# Fitting a nanobody to the Enkurin domain

A glycine, the one residue without a side chain, lay within a helix of the target site on the Enkurin domain of human Enkurin. Around it was a mixture of hydrophobic, polar and charged residues.

Target sequence: KRNEEIKKAQEDYDRYIQENLKKAAMKRLSDEEREAVLQGLKKNWEEVHKEFQSLSVFIDSIPKKIRKQRLEEEMKQLEHDIGIIEKHKIIYI

Starting nanobody: QLQLVESGGGLVQAGGSMRLSCAASRNIDVYLVGWHRQAPGKQRELVAKIRVTSTVYADSVKGRFTISRDNTKNTVYLQMNSLKVEDTAVYYCAASSPGLSWSYWGQGTQVTVSS

Backbone model:
């Protein structure tokens, strides 16, 4: 009983230490870093969008369809990432 | 999609040094970029990561490996010094958007450390 209580206390302490080390390894983005991430993602989105707009209005080949799909998927991922940054004031990395 | 291409791997003697490069197809300044490795029969593990202002290393490589980036070349480096046989693995470059999901992966480069 006494030995089990000591072992449990040790395990609880070890878990507490591990959780705090995890938190120390994650770092909150500063407001400046968050804005920089947001602007960089938007710039990347604009570059992909420009490539998308350069495609022919008439998609007449399989390679053009594949490129269009890839560009659309990349914009979708960037929009998702931008949405996360805009929705959350505090982001840990 | 963002493409990551690793290079610089190969065969090296224990105690030696090697530098890996990860070239990105687009600006990666804003991403969390990390090097992972997978040794035969083991799970993939994070080795080092670099975020906008700071670096983090696995305990097993701390003091021996250095992650750095050159934003003008959209390239991240892993300098590996004092290499050990246990560092033998396929090394992967990965990038993470916000939310800690590693969304982009390279195909990997083999590092073999001989005794």

All structures and binding effects described here were predicted by computation, and none was measured in a laboratory. Each step made replacements in the binding loops (CDR1, CDR2 and CDR3) of the best design so far. Numbering is sequential along each chain and follows no antibody scheme.

## The three loops and the target's helices

Step 1 combined V52G+T53G+P98G, placing glycines in CDR2 and CDR3. The starting design had no reliable pose, so the old residues had no assignable contacts. The combination was predicted to impair binding, with some doubt, and was set aside. The pose remained unresolved, and the glycines may have made the loops too flexible.

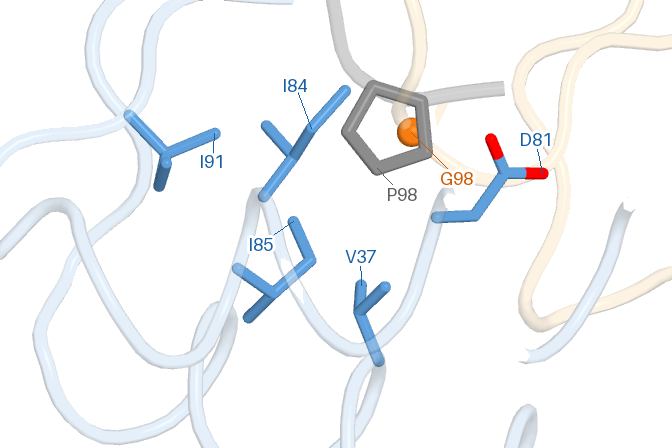
P98G near target Val37, Asp81, Ile84 and Ile85, with the old side chain in gray, the new residue in orange and the target's residues in blue. Each close-up shows one of several predicted models, with close polar atoms joined by dashes; the text counts only contacts that most of the models share.

Step 2 made N27Y in CDR1, where the asparagine likewise had no defined partners. Predicted binding stayed about the same, and the starting design was retained. The aromatic ring did not settle the nanobody into a pose.

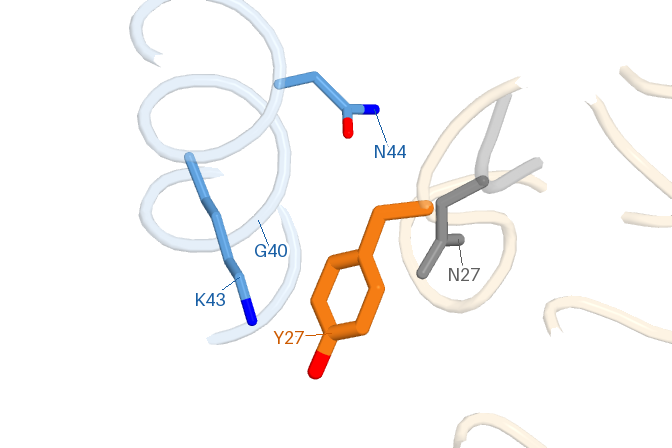
N27Y near target Gly40, Lys43 and Asn44.

In step 3, V30G removed a branched CDR1 side chain whose contacts were also unknown. This replacement was predicted to improve binding and was carried forward. A pose emerged in which binder Gly30 lay lightly against target Val37, Gly40, Leu41 and Ile93. Glycine facing glycine probably let the loop approach the helix more closely than valine had allowed.

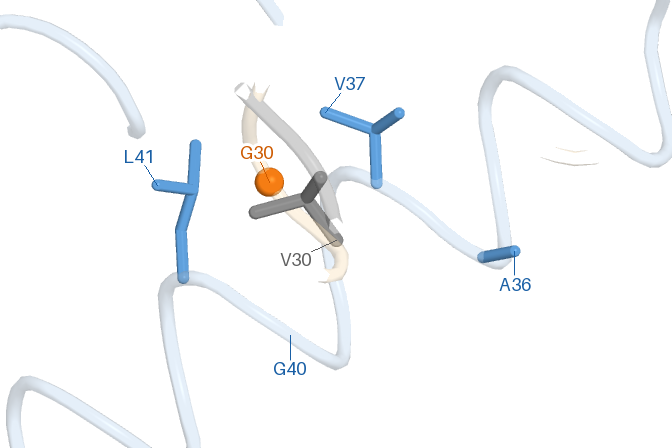
V30G beside target Ala36, Val37, Gly40 and Leu41.

Step 4 tested T53G alone, replacing a CDR2 threonine that rested against target Glu33 and hydrogen-bonded to it. Binding was predicted to improve, and the glycine was kept. It only grazed Glu33, but binder Arg51 now met target Leu29, binder Leu100 met target Gln77, and the backbone of binder Gly99 bonded to target Asp81. Giving up one local bond apparently let the whole nanobody sit better.

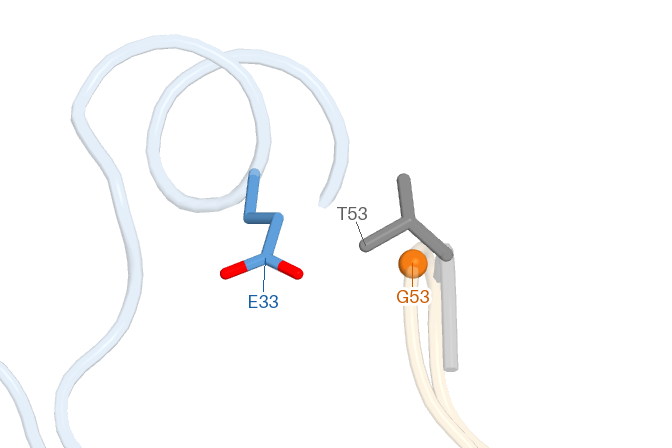
T53G beside target Glu33.

Step 5 paired T55A+P98L. Binder Thr55 in CDR2 had no lasting contact, while Pro98 in CDR3 lay against target Leu41, Asp81, Ile85 and Ile93. The pair was predicted to improve binding and joined the best design so far.

The pose shifted. Binder Leu98 packed against target Tyr13, Asp81, Ile84 and Ile85 and made a backbone hydrogen bond to Asp81, while binder Ala55 brushed target Lys27 and Ile93. CDR1 gained contacts with target Gly40, Lys43 and Asn44, although binder Arg26 lost a salt bridge and Arg51 lost hydrogen bonds. Leucine offers longer hydrophobic reach and the backbone NH that proline lacks, which may have helped, but neither replacement was tested alone.

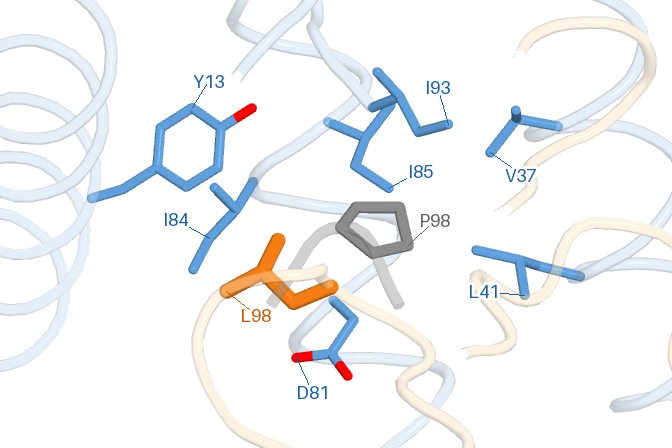
P98L among target Tyr13, Leu41, Asp81, Ile84, Ile85 and Ile93.

## The Glu33 edge of the target and the neighbouring surface

Step 6 made V52A, shortening a CDR2 side chain that touched target Glu33 and Ala36. Binding was predicted to change little, so the valine stayed. Alanine kept the Glu33 contact and lost Ala36, while gains and losses elsewhere seemed to cancel.

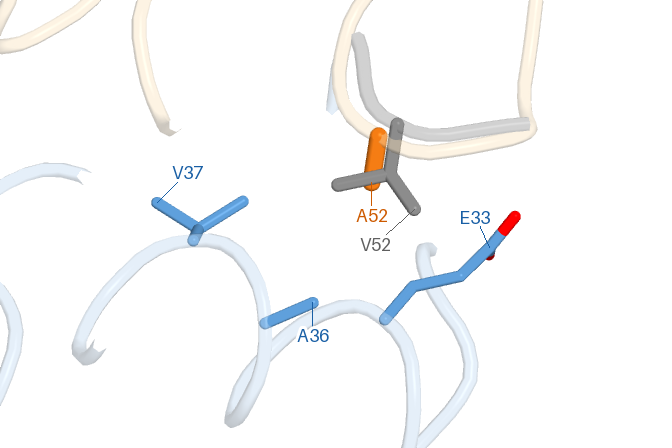
V52A beside target Glu33, Ala36 and Val37.

Step 7 combined I28S+V52A+S101D. Binder Ile28 in CDR1 grazed target Asn44, binder Val52 touched target Glu33 and Ala36, and Ser101 in CDR3 had no regular partner. Together the replacements were predicted to improve binding, and all three were carried forward.

Binder Ser28 still grazed target Asn44, binder Ala52 touched target Glu33, and binder Asp101 found no steady partner. Some contacts elsewhere disappeared, so the contacts did not explain the gain. Because V52A alone had been neutral, the benefit presumably involved one or both of its companions.

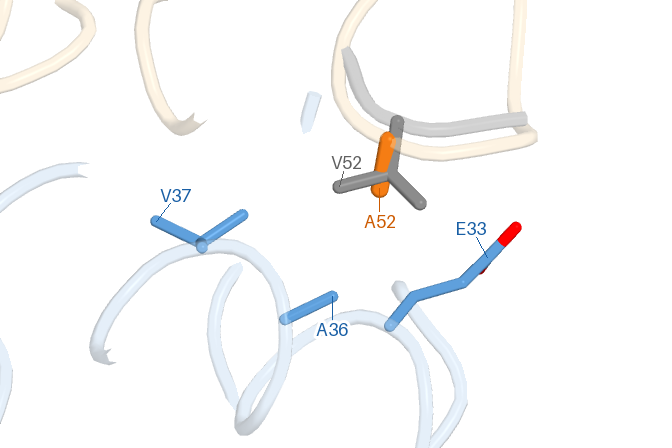
V52A, one of this step's replacements, near target Glu33, Ala36 and Val37.

Step 8 introduced N27L+A52Y+L98V. Binder Asn27 touched target Lys43 and bonded through its backbone to Asn44, binder Ala52 met target Glu33, and binder Leu98 lay against target Tyr13, Asp81 and Ile84. The set was predicted to impair binding severely and was dropped. No reliable pose remained. Crowding by tyrosine, the shorter reach of valine or the loss of a polar asparagine could each have contributed.

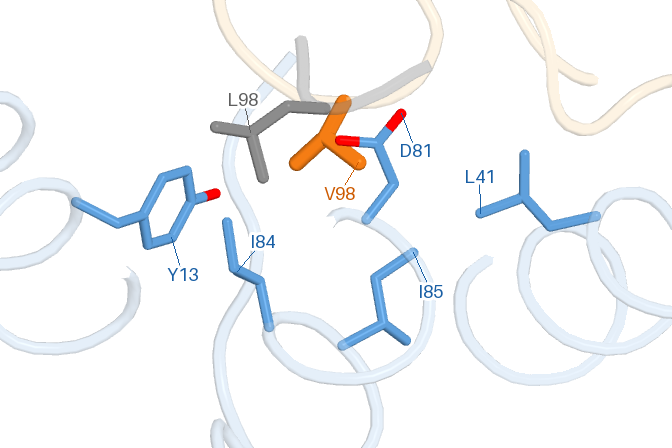
L98V among target Tyr13, Leu41, Asp81, Ile84 and Ile85.

## CDR1 around target Asn44

In step 9, Y31W enlarged a CDR1 ring that rested on target Leu41 and Asn44. Predicted binding was essentially unchanged, and tyrosine was retained. Tryptophan covered the same residues and added a hydrogen bond to Asn44, but binder Arg26 and Asp29 lost theirs to that residue, suggesting an even trade.

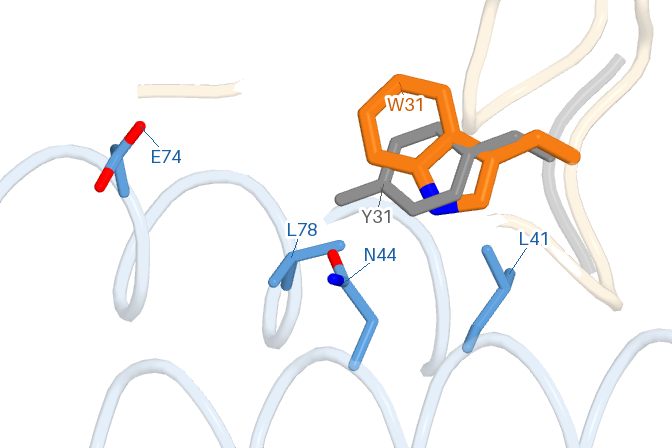
Y31W beside target Leu41, Asn44, Glu74 and Leu78.

Step 10, Y31S, removed the same ring from target Leu41 and Asn44. This was predicted to impair binding greatly and was not kept. Serine scarcely reached either residue, and binder Val56 lost its contact with target Ile93. Taken with the tryptophan result, this suggested that the position needed a broad packing surface, for which a hydroxyl group was no substitute.

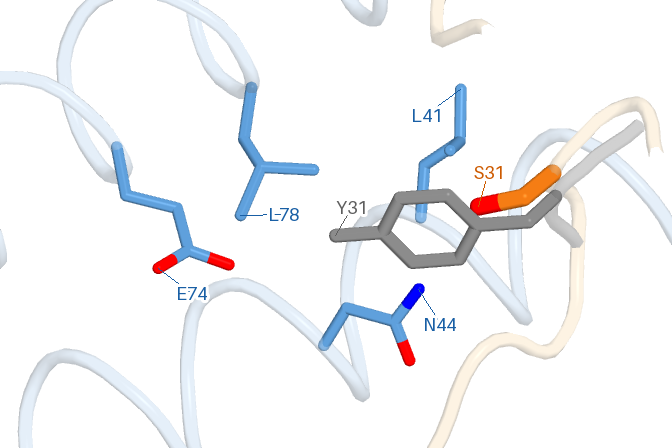
Y31S beside target Leu41, Asn44, Glu74 and Leu78.

Step 11 made R26K in CDR1, where arginine formed a hydrogen bond to target Asn44 and a salt bridge with target Glu74. The replacement was predicted to impair binding sharply, so arginine stayed. Lysine preserved the salt bridge but not the hydrogen bond, and binder Asp29 and Tyr31 also lost contacts with target Asn44. Arginine's branched guanidinium group may have organized this cluster in a way that charge alone could not. Its hydrogen bond was probably not the whole explanation, since Y31W had lost it without penalty.

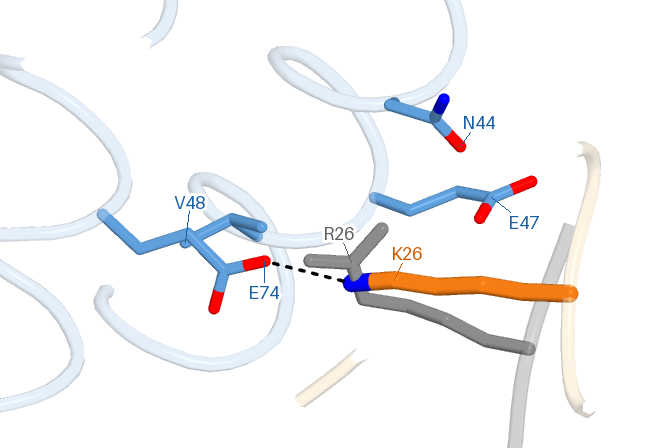
R26K near target Asn44, Glu47, Val48 and Glu74.

## The target helix from Glu33 to Lys43

Step 12 combined D29A+G53S+L100G. Binder Asp29 lay over target Gly40, formed a salt bridge with Lys43 and bonded through its backbone to Asn44. The backbone of binder Gly53 bonded to target Glu33, and binder Leu100 touched target Tyr13 and Tyr16. The combination was predicted to impair binding heavily and was discarded.

Binder Ala29 only skimmed target Gly40 and binder Gly100 made no lasting contact, although binder Ser53 hydrogen-bonded to target Glu33. The lost salt bridge and hydrophobic packing were plausible causes, but their shares could not be separated.

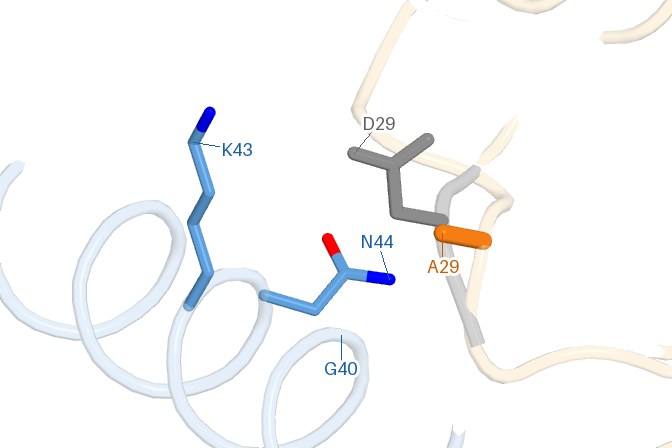
D29A beside target Gly40, Lys43 and Asn44.

In step 13, G30L added a side chain where CDR1 lightly touched target Ala36, Val37, Gly40 and Leu41. A large loss of binding was predicted, and glycine remained. As with the original valine, no dependable pose was found, which supported the inference that this spot had no room for bulk.

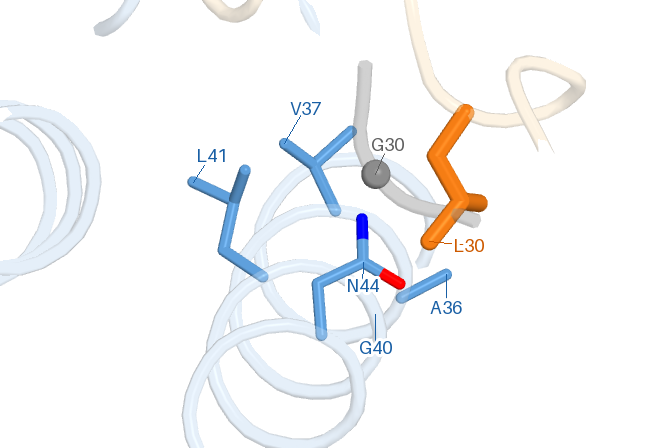
G30L beside target Ala36, Val37, Gly40, Leu41 and Asn44.

Step 14 applied A52H+G53H to two CDR2 residues that met target Glu33, the first by packing and the second through its backbone. The pair was predicted to impair binding strongly and was set aside. The nanobody again lacked a defined pose, perhaps because one or both rings crowded the helix.

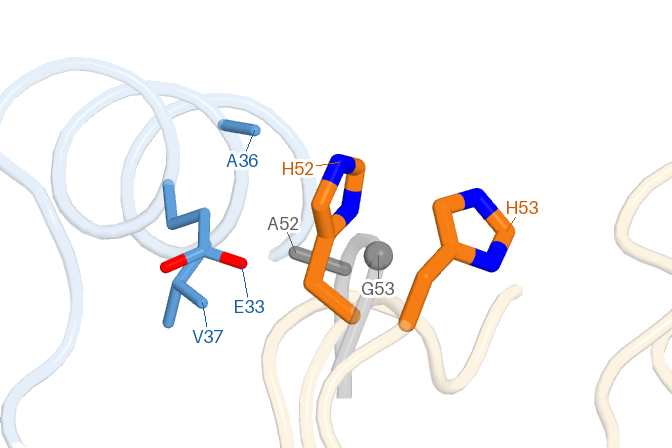
A52H+G53H near target Glu33, Ala36 and Val37.

Step 15 paired N27D+A55W. Binder Asn27 contacted target Lys43 and Asn44, while binder Ala55 brushed target Lys27 and Ile93. Predicted binding fell steeply, and neither replacement was kept. Binder Asp27 added a salt bridge with target Lys43, and the backbone of binder Trp55 bonded to target Lys27. However, binder Arg26, Asp29 and Tyr31 all lost contacts with target Asn44, so the new bonds seemed to come at the expense of a more useful network.

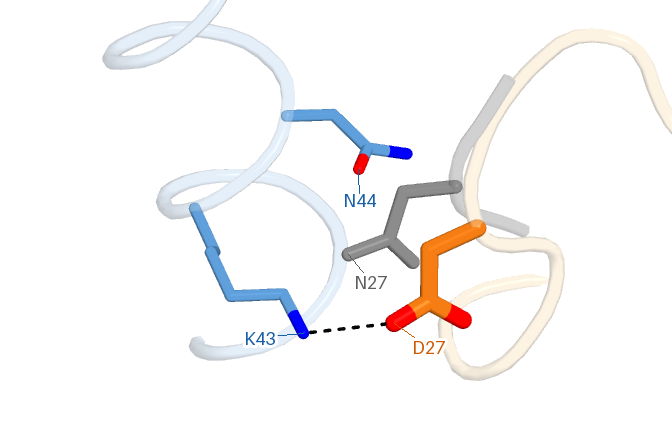
N27D near target Lys43 and Asn44, with the old binder laid onto the new pose.

## CDR3 at target Asp81, Tyr13 and Tyr16

Step 16 made S97N+L100F. Binder Ser97 touched and hydrogen-bonded to target Asp81, and binder Leu100 lay against target Tyr13 and Tyr16. These replacements were predicted to impair binding severely and were dropped. Binder Asn97 instead met target Gln77, and binder Phe100 moved to target Met26 and Ile93. One or both larger side chains may have displaced CDR3 from its former partners.

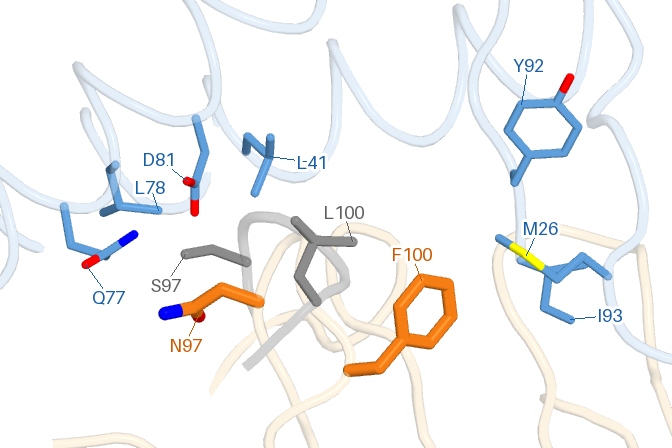
S97N+L100F among target Met26, Gln77, Asp81 and Ile93.

## The whole interface

The best design overall came from step 7 and carried I28S+V30G+V52A+T53G+T55A+P98L+S101D. It had a confidently modelled interface and was predicted to bind far better than the starting nanobody.

Final sequence: QLQLVESGGGLVQAGGSMRLSCAASRNSDGYLVGWHRQAPGKQRELVAKIRAGSAVYADSVKGRFTISRDNTKNTVYLQMNSLKVEDTAVYYCAASSLGLDWSYWGQGTQVTVSS

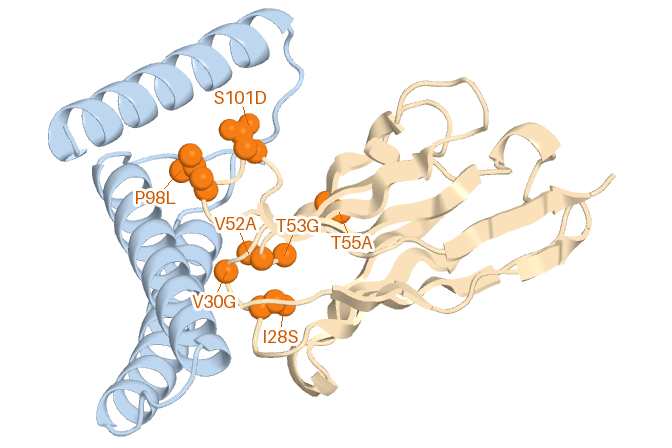
The final complex, with the target in pale blue, the binder in pale orange and the side chains that differ from the start as orange spheres.

In CDR1, the predictions favored glycine at position 30, opposite target Gly40, and a large aromatic ring at 31, over target Leu41 and Asn44. They preferred arginine to lysine at 26, linking target Asn44 and Glu74. Binder Asn27 and Asp29 completed this polar network at target Lys43 and Asn44.

In CDR2, they favored glycine at 53 and a compact alanine or valine at 52, with binder Ser54 also bonding to target Glu33. Binder Leu32, Lys49, Arg51 and Val56 gathered around target Ile93. In CDR3, where the evidence came only from combined replacements, they favored serine at 97 for target Asp81 and leucines at 98 and 100 for the patch formed by target Tyr13, Tyr16 and Ile84.

The predictions argued against bulk at binder position 30, and probably at 52 and 53, against removing the ring at 31, and against accepting new bonds at the cost of the network around target Asn44.